Q: A tryptophan in an otherwise polar loop marks this site on the negative regulator of transcription from an Escherichia phage. How should I read mutations in an antibody Fv against it?

Target: MHMNKRTNRQDWHRADIVAELRKRNMSLAELGRSNHLSSSTLKNALDKRYPKAEKIIADALGMTPQDIWPSRY

Starting antibody: VH: QVQLVQSGAEVKKPGASVKVSCKASGYTITNHHINWVRQAPGQGLEWMGWIYPSLGKTNYAQKVQGRVTMTADTSTSTAYMDLRSLRSDDTAVYYCARLVYYDDGNNRAVWGQGTTVTVSS VL: DIVMTQTPLSLSVTPGQPASISCKSSQSLLLGERFDMLYWYLQKPGQPPQLLIYKASNRASGVPDRFSGSGSGTDFTLKISRVEAEDVGIYYCMQTLDVPITFGQGTKVEIK

Backbone model:
């Protein structure tokens, strides 16, 4: 069985993540403050694996971290 | 285990208001949208809106815009839906729900048990 | 608003036989060319809805493998390979691509 049917989708571009948050009237800065984290902490999740920040962003978008960053999981 | 427990049934007259509560247990309601969905007798599901509790950000369906207020109290893990200027066609079962979320490797949904609101003269 | 149209609206099935429910959306539910924001719920009599399928084709935890979802874009299908008595209820497709979140009208499945 060749189970290579599921392709490894690319991670979301940071611009797409920000755009989806803005559709919901949210910003990374607001999410950081409401979770007692700096906005730079959440921005770091856009560049590298950071499970806590990834979950905060994903939850705000109604998605899983794997939906947004499939390469990291 | 995550549960949403809603307040009891309400009977109201046209023009009144109703406030339905939705208490979460098994998690803190800060970082997940709480959706409100209603179902009139014999009808399908109708989304009313959502709230993101930690930010108080809301989005309301156009049909109820101006008559509904959704709030959350994160200290008590309780969400509220206040519907004003009730009409007979607001008679429905009202649900709170986390429609889809990810928890520890699982994609889940959780719905409250529903709150029947009857609006009659 | 994204309009979700289910067919049929009612389905009467002999126990052990397959059932198929169609859901069509007025616009593509595909997010970023990645996955469809389409979900299937079952509402059993007297109960709140329960999640069966997420992202068009993935079974939720605890859902029997006789349930399967397929489709992409605007056309989606829920199949039940062998209908059992416990599968009776109303099936809804739901989209979360855009607000307002919208549901199909529902498909009532009965045993004959």

A: All structures and binding effects here are computed, and none is measured. Numbering is sequential along each chain. Antibody residues are labelled heavy-chain or light-chain; the rest are the target's. The parent is the best design so far.

Q: Does mutating heavy-chain tyrosine 102 to glutamine, with light-chain leucine 31 to isoleucine and arginine 34 to glutamate, strengthen binding?

A: No, predicted binding gets far weaker. The original residues touch Thr64, Met63 and Trp12, and the arginine hydrogen-bonds to the target's backbone. The variant cannot be placed reliably, so the cause is unclear.

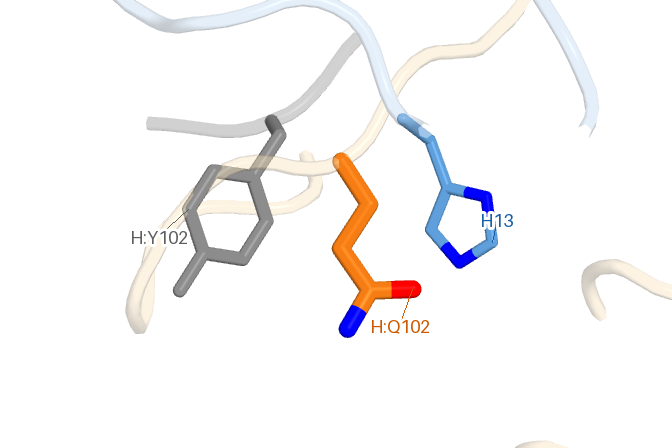
Heavy-chain tyrosine 102 (gray, old) to glutamine (orange, new) near target His13 (blue), with the parent overlaid on the new pose. Here and below, any dashes link polar atoms that lie close in one sampled model; some don't hold up in repeat predictions, and the text doesn't count them.

Q: With heavy-chain histidine 32 to phenylalanine, plus light-chain glutamate 33 to tyrosine and leucine 97 to valine, does the antibody hold on differently?

A: Yes, its predicted hold loosens. Phenylalanine cannot keep histidine's hydrogen bond to Asp59. The tyrosine meets Arg6, and the pose shifts, bringing heavy-chain Asp103 near the target's Asp67, a possible repulsion.

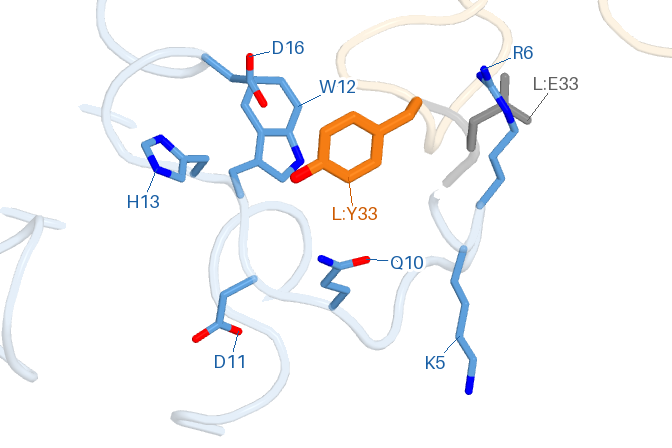
Light-chain glutamate 33 to tyrosine, near target Arg6 and Trp12.

Q: Is binding better or worse with heavy-chain asparagine 31 to isoleucine and tyrosine 102 to asparagine, plus light-chain arginine 34 to lysine?

A: Probably worse, as modelled. The antibody sits differently, trading hydrogen bonds to Asn35, Gln10 and Asp11 for ones to Asp16 and Glu20, with the lysine near positive Arg24.

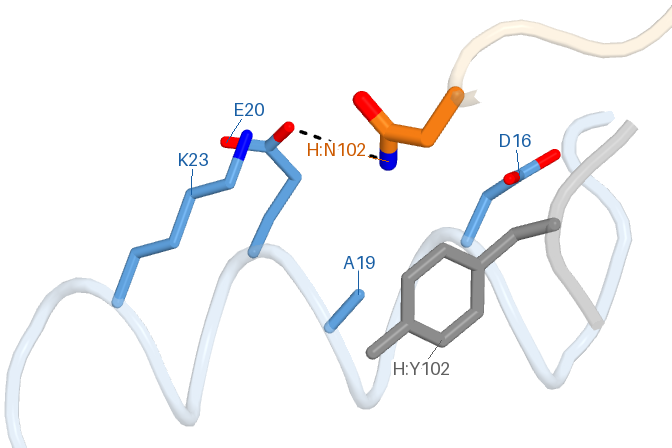
Heavy-chain tyrosine 102 to asparagine near target Asp16 and Glu20, with the parent overlaid on the new pose.

Q: Before I order heavy-chain asparagine 106 to lysine with light-chain phenylalanine 35 to methionine, do they hurt binding?

A: Yes, predicted binding probably suffers. Methionine lies against Asp67 as phenylalanine does, and heavy-chain 106 has no lasting contact either way, so the contacts explain little.

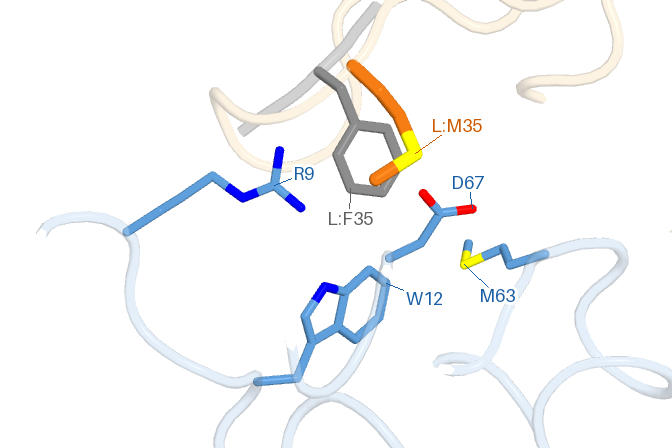
Light-chain phenylalanine 35 to methionine, near target Met63 and Asp67.

Q: Do light-chain glycine 32 to leucine, methionine 37 to lysine and leucine 97 to valine make a stronger binder?

A: Yes, stronger by prediction, and this becomes the parent. The new leucine rests against Trp12 and Asp16, where glycine offers no side chain. That packing plausibly helps, since the lysine only grazes the target and the valine has no stable contact, but no mutation is isolated.

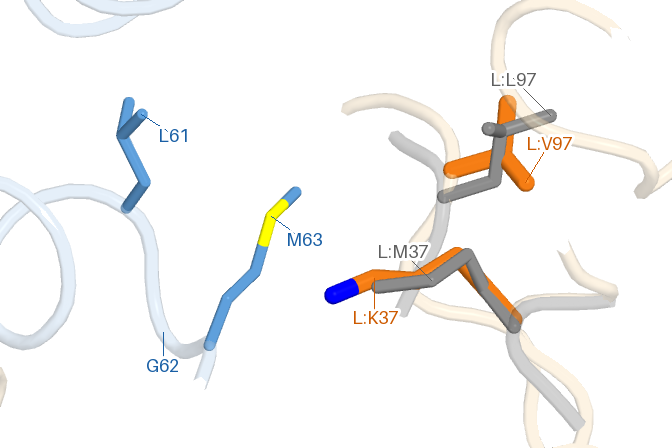
Light-chain methionine 37 to lysine and leucine 97 to valine, with target Leu61, Gly62 and Met63.

Q: Do heavy-chain histidine 32 to asparagine and tryptophan 50 to aspartate strengthen binding?

A: No, computed binding stays about the same. A salt bridge replaces tryptophan's packing against Arg24, while asparagine keeps little of histidine's contact with Asp59. The changes may balance.

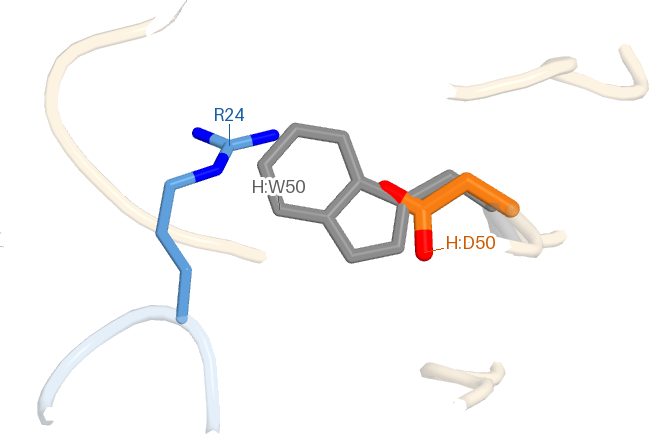
Heavy-chain tryptophan 50 to aspartate, near target Arg24.

Q: If we mutate heavy-chain asparagine 31 to threonine, tyrosine 101 to arginine and tyrosine 102 to valine, does the hold change?

A: Yes, it is predicted to weaken. The arginine gains a salt bridge to Asp59 but sits near positive Lys55. The Asn35 hydrogen bond disappears, and the small valine loses tyrosine's contacts with Met63 and Thr64.

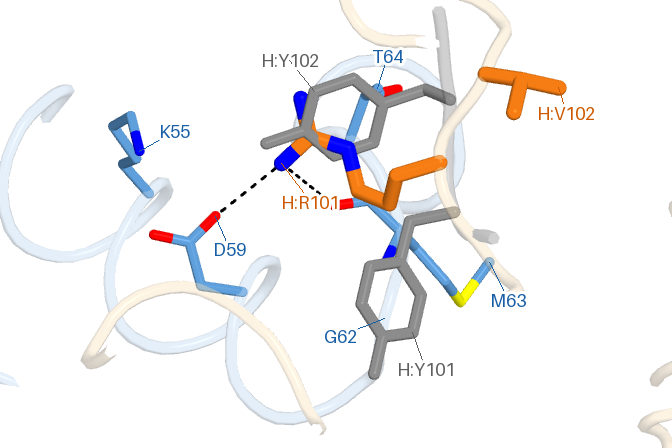
Heavy-chain tyrosine 101 to arginine and tyrosine 102 to valine, near target Asp59 and Thr64.

Q: I'm considering light-chain leucine 32 to valine and arginine 34 to phenylalanine. Better or worse?

A: Slightly worse; predicted binding dips. Valine still reaches Trp12 and Asp16. Phenylalanine lies along Arg9, Gln10 and Trp12, perhaps partly making up for arginine's lost hydrogen bonds to that loop's backbone.

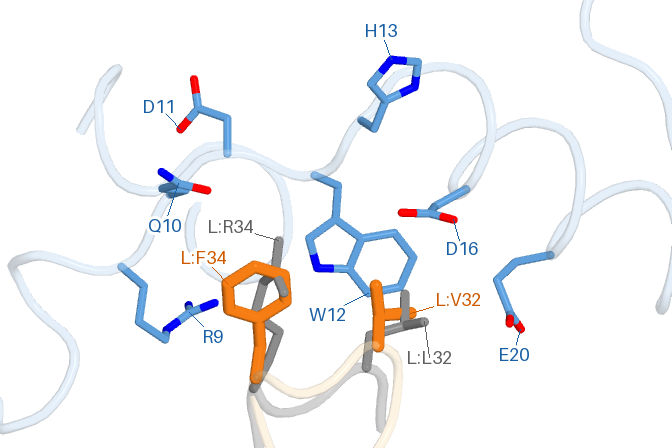
Light-chain arginine 34 to phenylalanine and leucine 32 to valine, around target Trp12.

Q: Does heavy-chain tyrosine 52 to leucine with light-chain arginine 34 to serine hurt binding?

A: Yes, modelled binding suffers. Leucine keeps Ala60 but loses Met26 and Leu31, covering less of this hydrophobic patch. Serine hydrogen-bonds to Trp12 instead of the backbone from Arg9 to Asp11. Either change could matter.

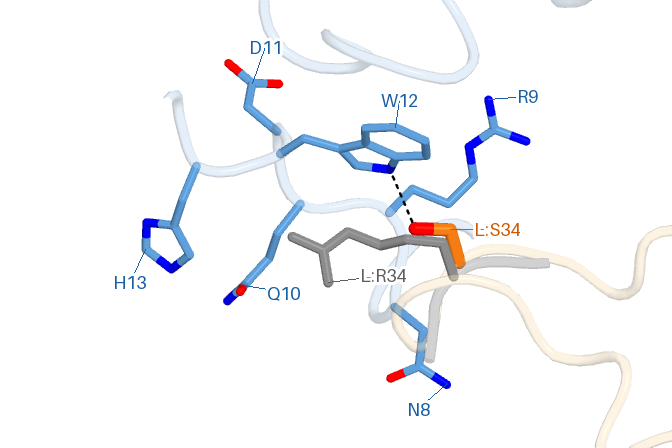
Light-chain arginine 34 to serine, near target Gln10 and Trp12.

Q: Is the variant with heavy-chain histidine 33 to tyrosine, proline 53 to leucine and serine 54 to threonine stronger than the parent?

A: Yes, it is predicted stronger, and all three carry forward. Where histidine only brushes the surface, tyrosine settles onto Met26 and Ala60 and hydrogen-bonds to Ala60's backbone, apparently suiting a greasy patch with a polar edge. Threonine meets Ser34; leucine finds no steady partner.

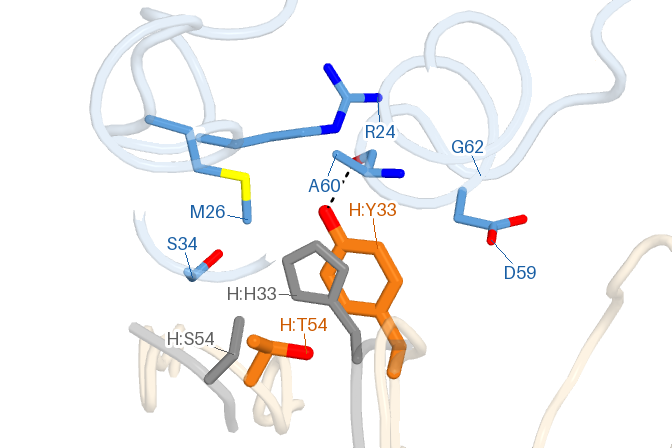
Heavy-chain histidine 33 to tyrosine and serine 54 to threonine, near target Met26, Ser34 and Ala60.

Q: Do heavy-chain threonine 54 to glutamine and tyrosine 102 to lysine, plus light-chain arginine 34 to glutamine, strengthen binding?

A: No, expected binding is about unchanged. Lysine keeps the Thr64 contact and pairs with Asp59, though near Lys55. The glutamines hydrogen-bond to Asn35 and Gln10's backbone, while heavy-chain Asn31 loses its bond to Asn35.

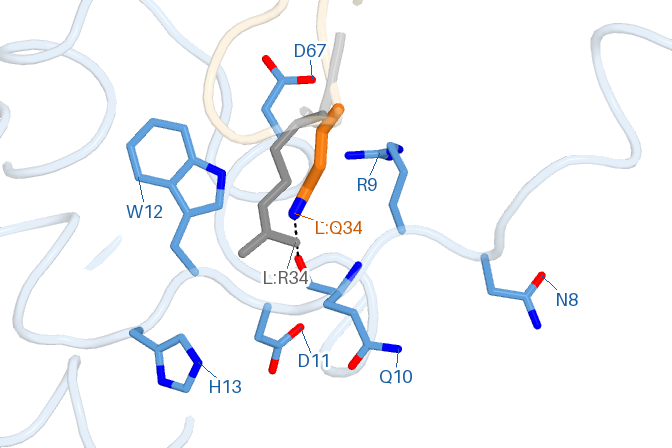
Light-chain arginine 34 to glutamine, near target Arg9 and Gln10.

Q: With heavy-chain asparagine 31 to leucine and tyrosine 52 to tryptophan, plus light-chain arginine 34 to histidine, does it hold differently?

A: Yes, its predicted hold is far weaker. No dependable pose emerges, so reasons are guesses: leucine cannot hydrogen-bond to Asn35, and tryptophan may crowd Met26 and Ala60.

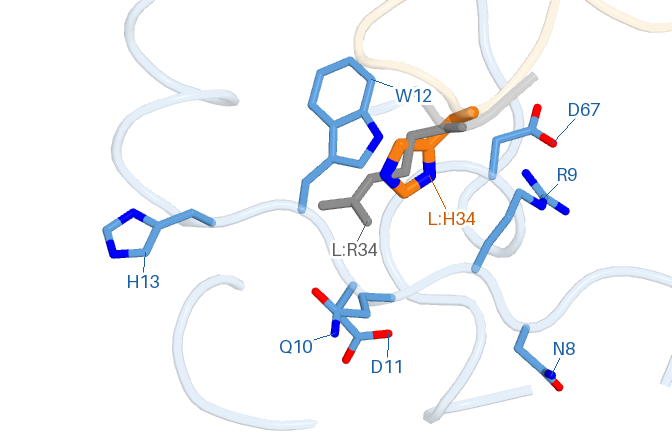
Light-chain arginine 34 to histidine, with target Gln10 and Trp12.

Q: Would heavy-chain leucine 53 to proline and threonine 54 to serine, with light-chain phenylalanine 35 to isoleucine, bind better or worse?

A: Neither; the prediction is about the same. Isoleucine keeps phenylalanine's contacts with Met63 and Asp67. This round undoes two earlier mutations at little apparent cost, suggesting their companion, heavy-chain Tyr33, supplies that gain.

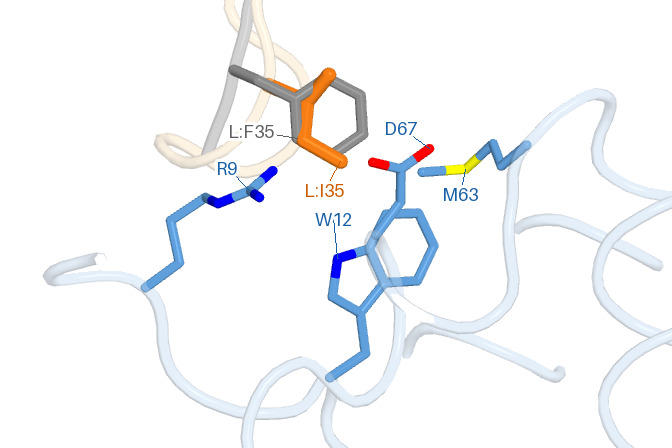
Light-chain phenylalanine 35 to isoleucine, near target Met63 and Asp67.

Q: Before I order heavy-chain aspartate 104 to arginine and asparagine 106 to lysine, do they hurt binding?

A: No, they are predicted to help, and both join the parent. Neither position steadily touches the target, before or after. Hydrogen bonds appear from heavy-chain Tyr101 to Lys55 and light-chain Lys37 to Leu61's backbone, so the effect may be indirect, through loop shape or charge.

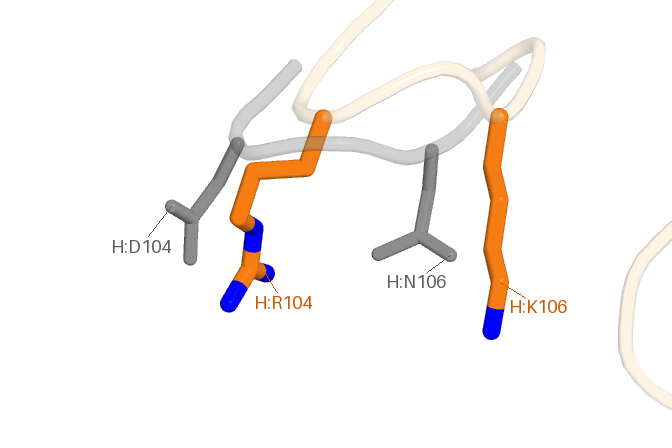
Heavy-chain aspartate 104 to arginine and asparagine 106 to lysine, with no target residue close enough to draw.

Q: Does heavy-chain threonine 30 to asparagine, with light-chain glutamate 33 to arginine and proline 100 to serine, make a stronger binder?

A: No, an equivalent one by prediction. None of the original residues steadily engages the target, and only the new arginine skims it, at Met3 and Thr7.

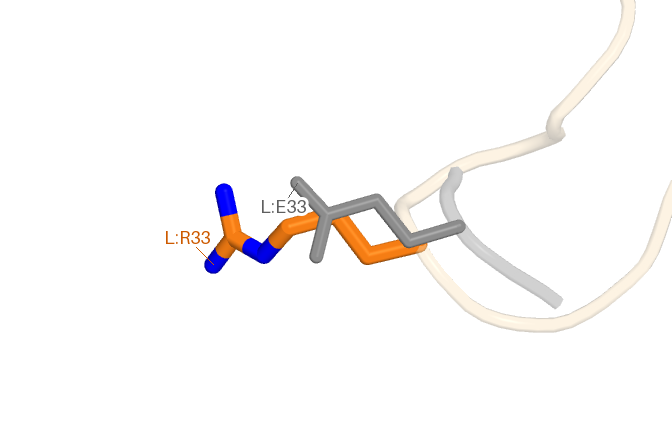
Light-chain glutamate 33 to arginine, with no target residue close enough to draw.

Q: Do heavy-chain valine 100 to serine and tyrosine 102 to asparagine, plus light-chain arginine 34 to tryptophan, strengthen binding?

A: No, computed binding weakens. The smaller polar residues give up packing on Gly62 and Met63. Tryptophan trades arginine's hold on Gln10 for Arg6, Arg9, Asp67 and Pro70, apparently without compensating.

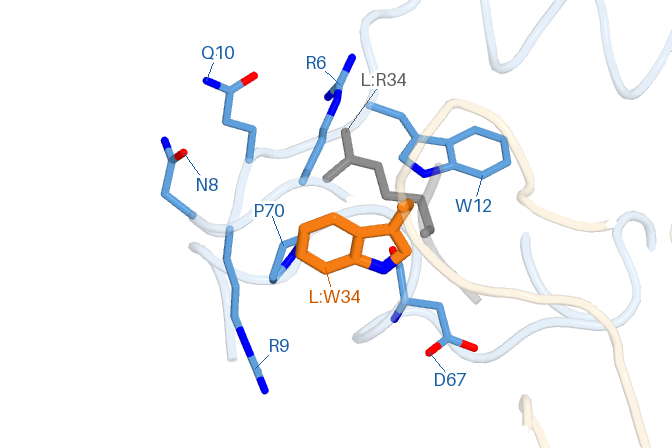
Light-chain arginine 34 to tryptophan, near target Arg6, Arg9 and Pro70.

Q: If we mutate heavy-chain valine 100 to proline and asparagine 107 to valine, does the hold change?

A: Yes, it weakens greatly in the prediction. Proline scarcely reaches Gly62, and heavy-chain Tyr52 and Tyr101 lose their hydrogen bonds to the target. Heavy-chain 107 remains without steady contact. Proline's rigid backbone may distort the loop, though either mutation could contribute.

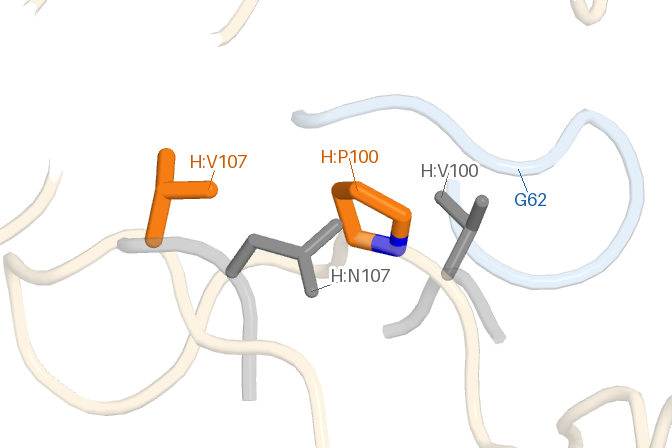
Heavy-chain valine 100 to proline and asparagine 107 to valine, with target Gly62.

Q: Which design comes out best?

A: The one combining light-chain Leu32, Lys37 and Val97 with heavy-chain Tyr33, Leu53, Thr54, Arg104 and Lys106. It is predicted to bind far better than the start, with a confidently modelled interface.

Final antibody: VH: QVQLVQSGAEVKKPGASVKVSCKASGYTITNHYINWVRQAPGQGLEWMGWIYLTLGKTNYAQKVQGRVTMTADTSTSTAYMDLRSLRSDDTAVYYCARLVYYDRGKNRAVWGQGTTVTVSS VL: DIVMTQTPLSLSVTPGQPASISCKSSQSLLLLERFDKLYWYLQKPGQPPQLLIYKASNRASGVPDRFSGSGSGTDFTLKISRVEAEDVGIYYCMQTVDVPITFGQGTKVEIK

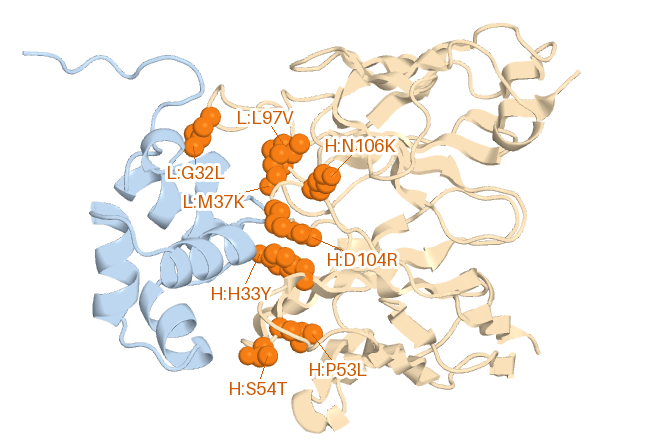
The final complex, with the target pale blue, the antibody pale orange and mutated side chains as orange spheres.

Q: What does this target want from a binder?

A: The predictions favor hydrophobic packing edged with hydrogen bonds: tyrosines at heavy-chain 33 and 52 over Met26 and Ala60, and aliphatic side chains at light-chain 31 and 32 against Trp12. Along Gly62 to Thr64, they favor valine at heavy-chain 100 and a long side chain, tyrosine or perhaps lysine, at 102. Polar partners complete the interface: heavy-chain Asn31 for Asn35, heavy-chain Lys57 for Glu30, light-chain Arg34 for Gln10's backbone and light-chain Lys55 for Asp67.

Because the mutations come in groups, the warnings are inferences. In the heavy chain, the predictions disfavor hydrophobic residues at 31, leucine or tryptophan at 52, proline or serine at 100, and short side chains at 102.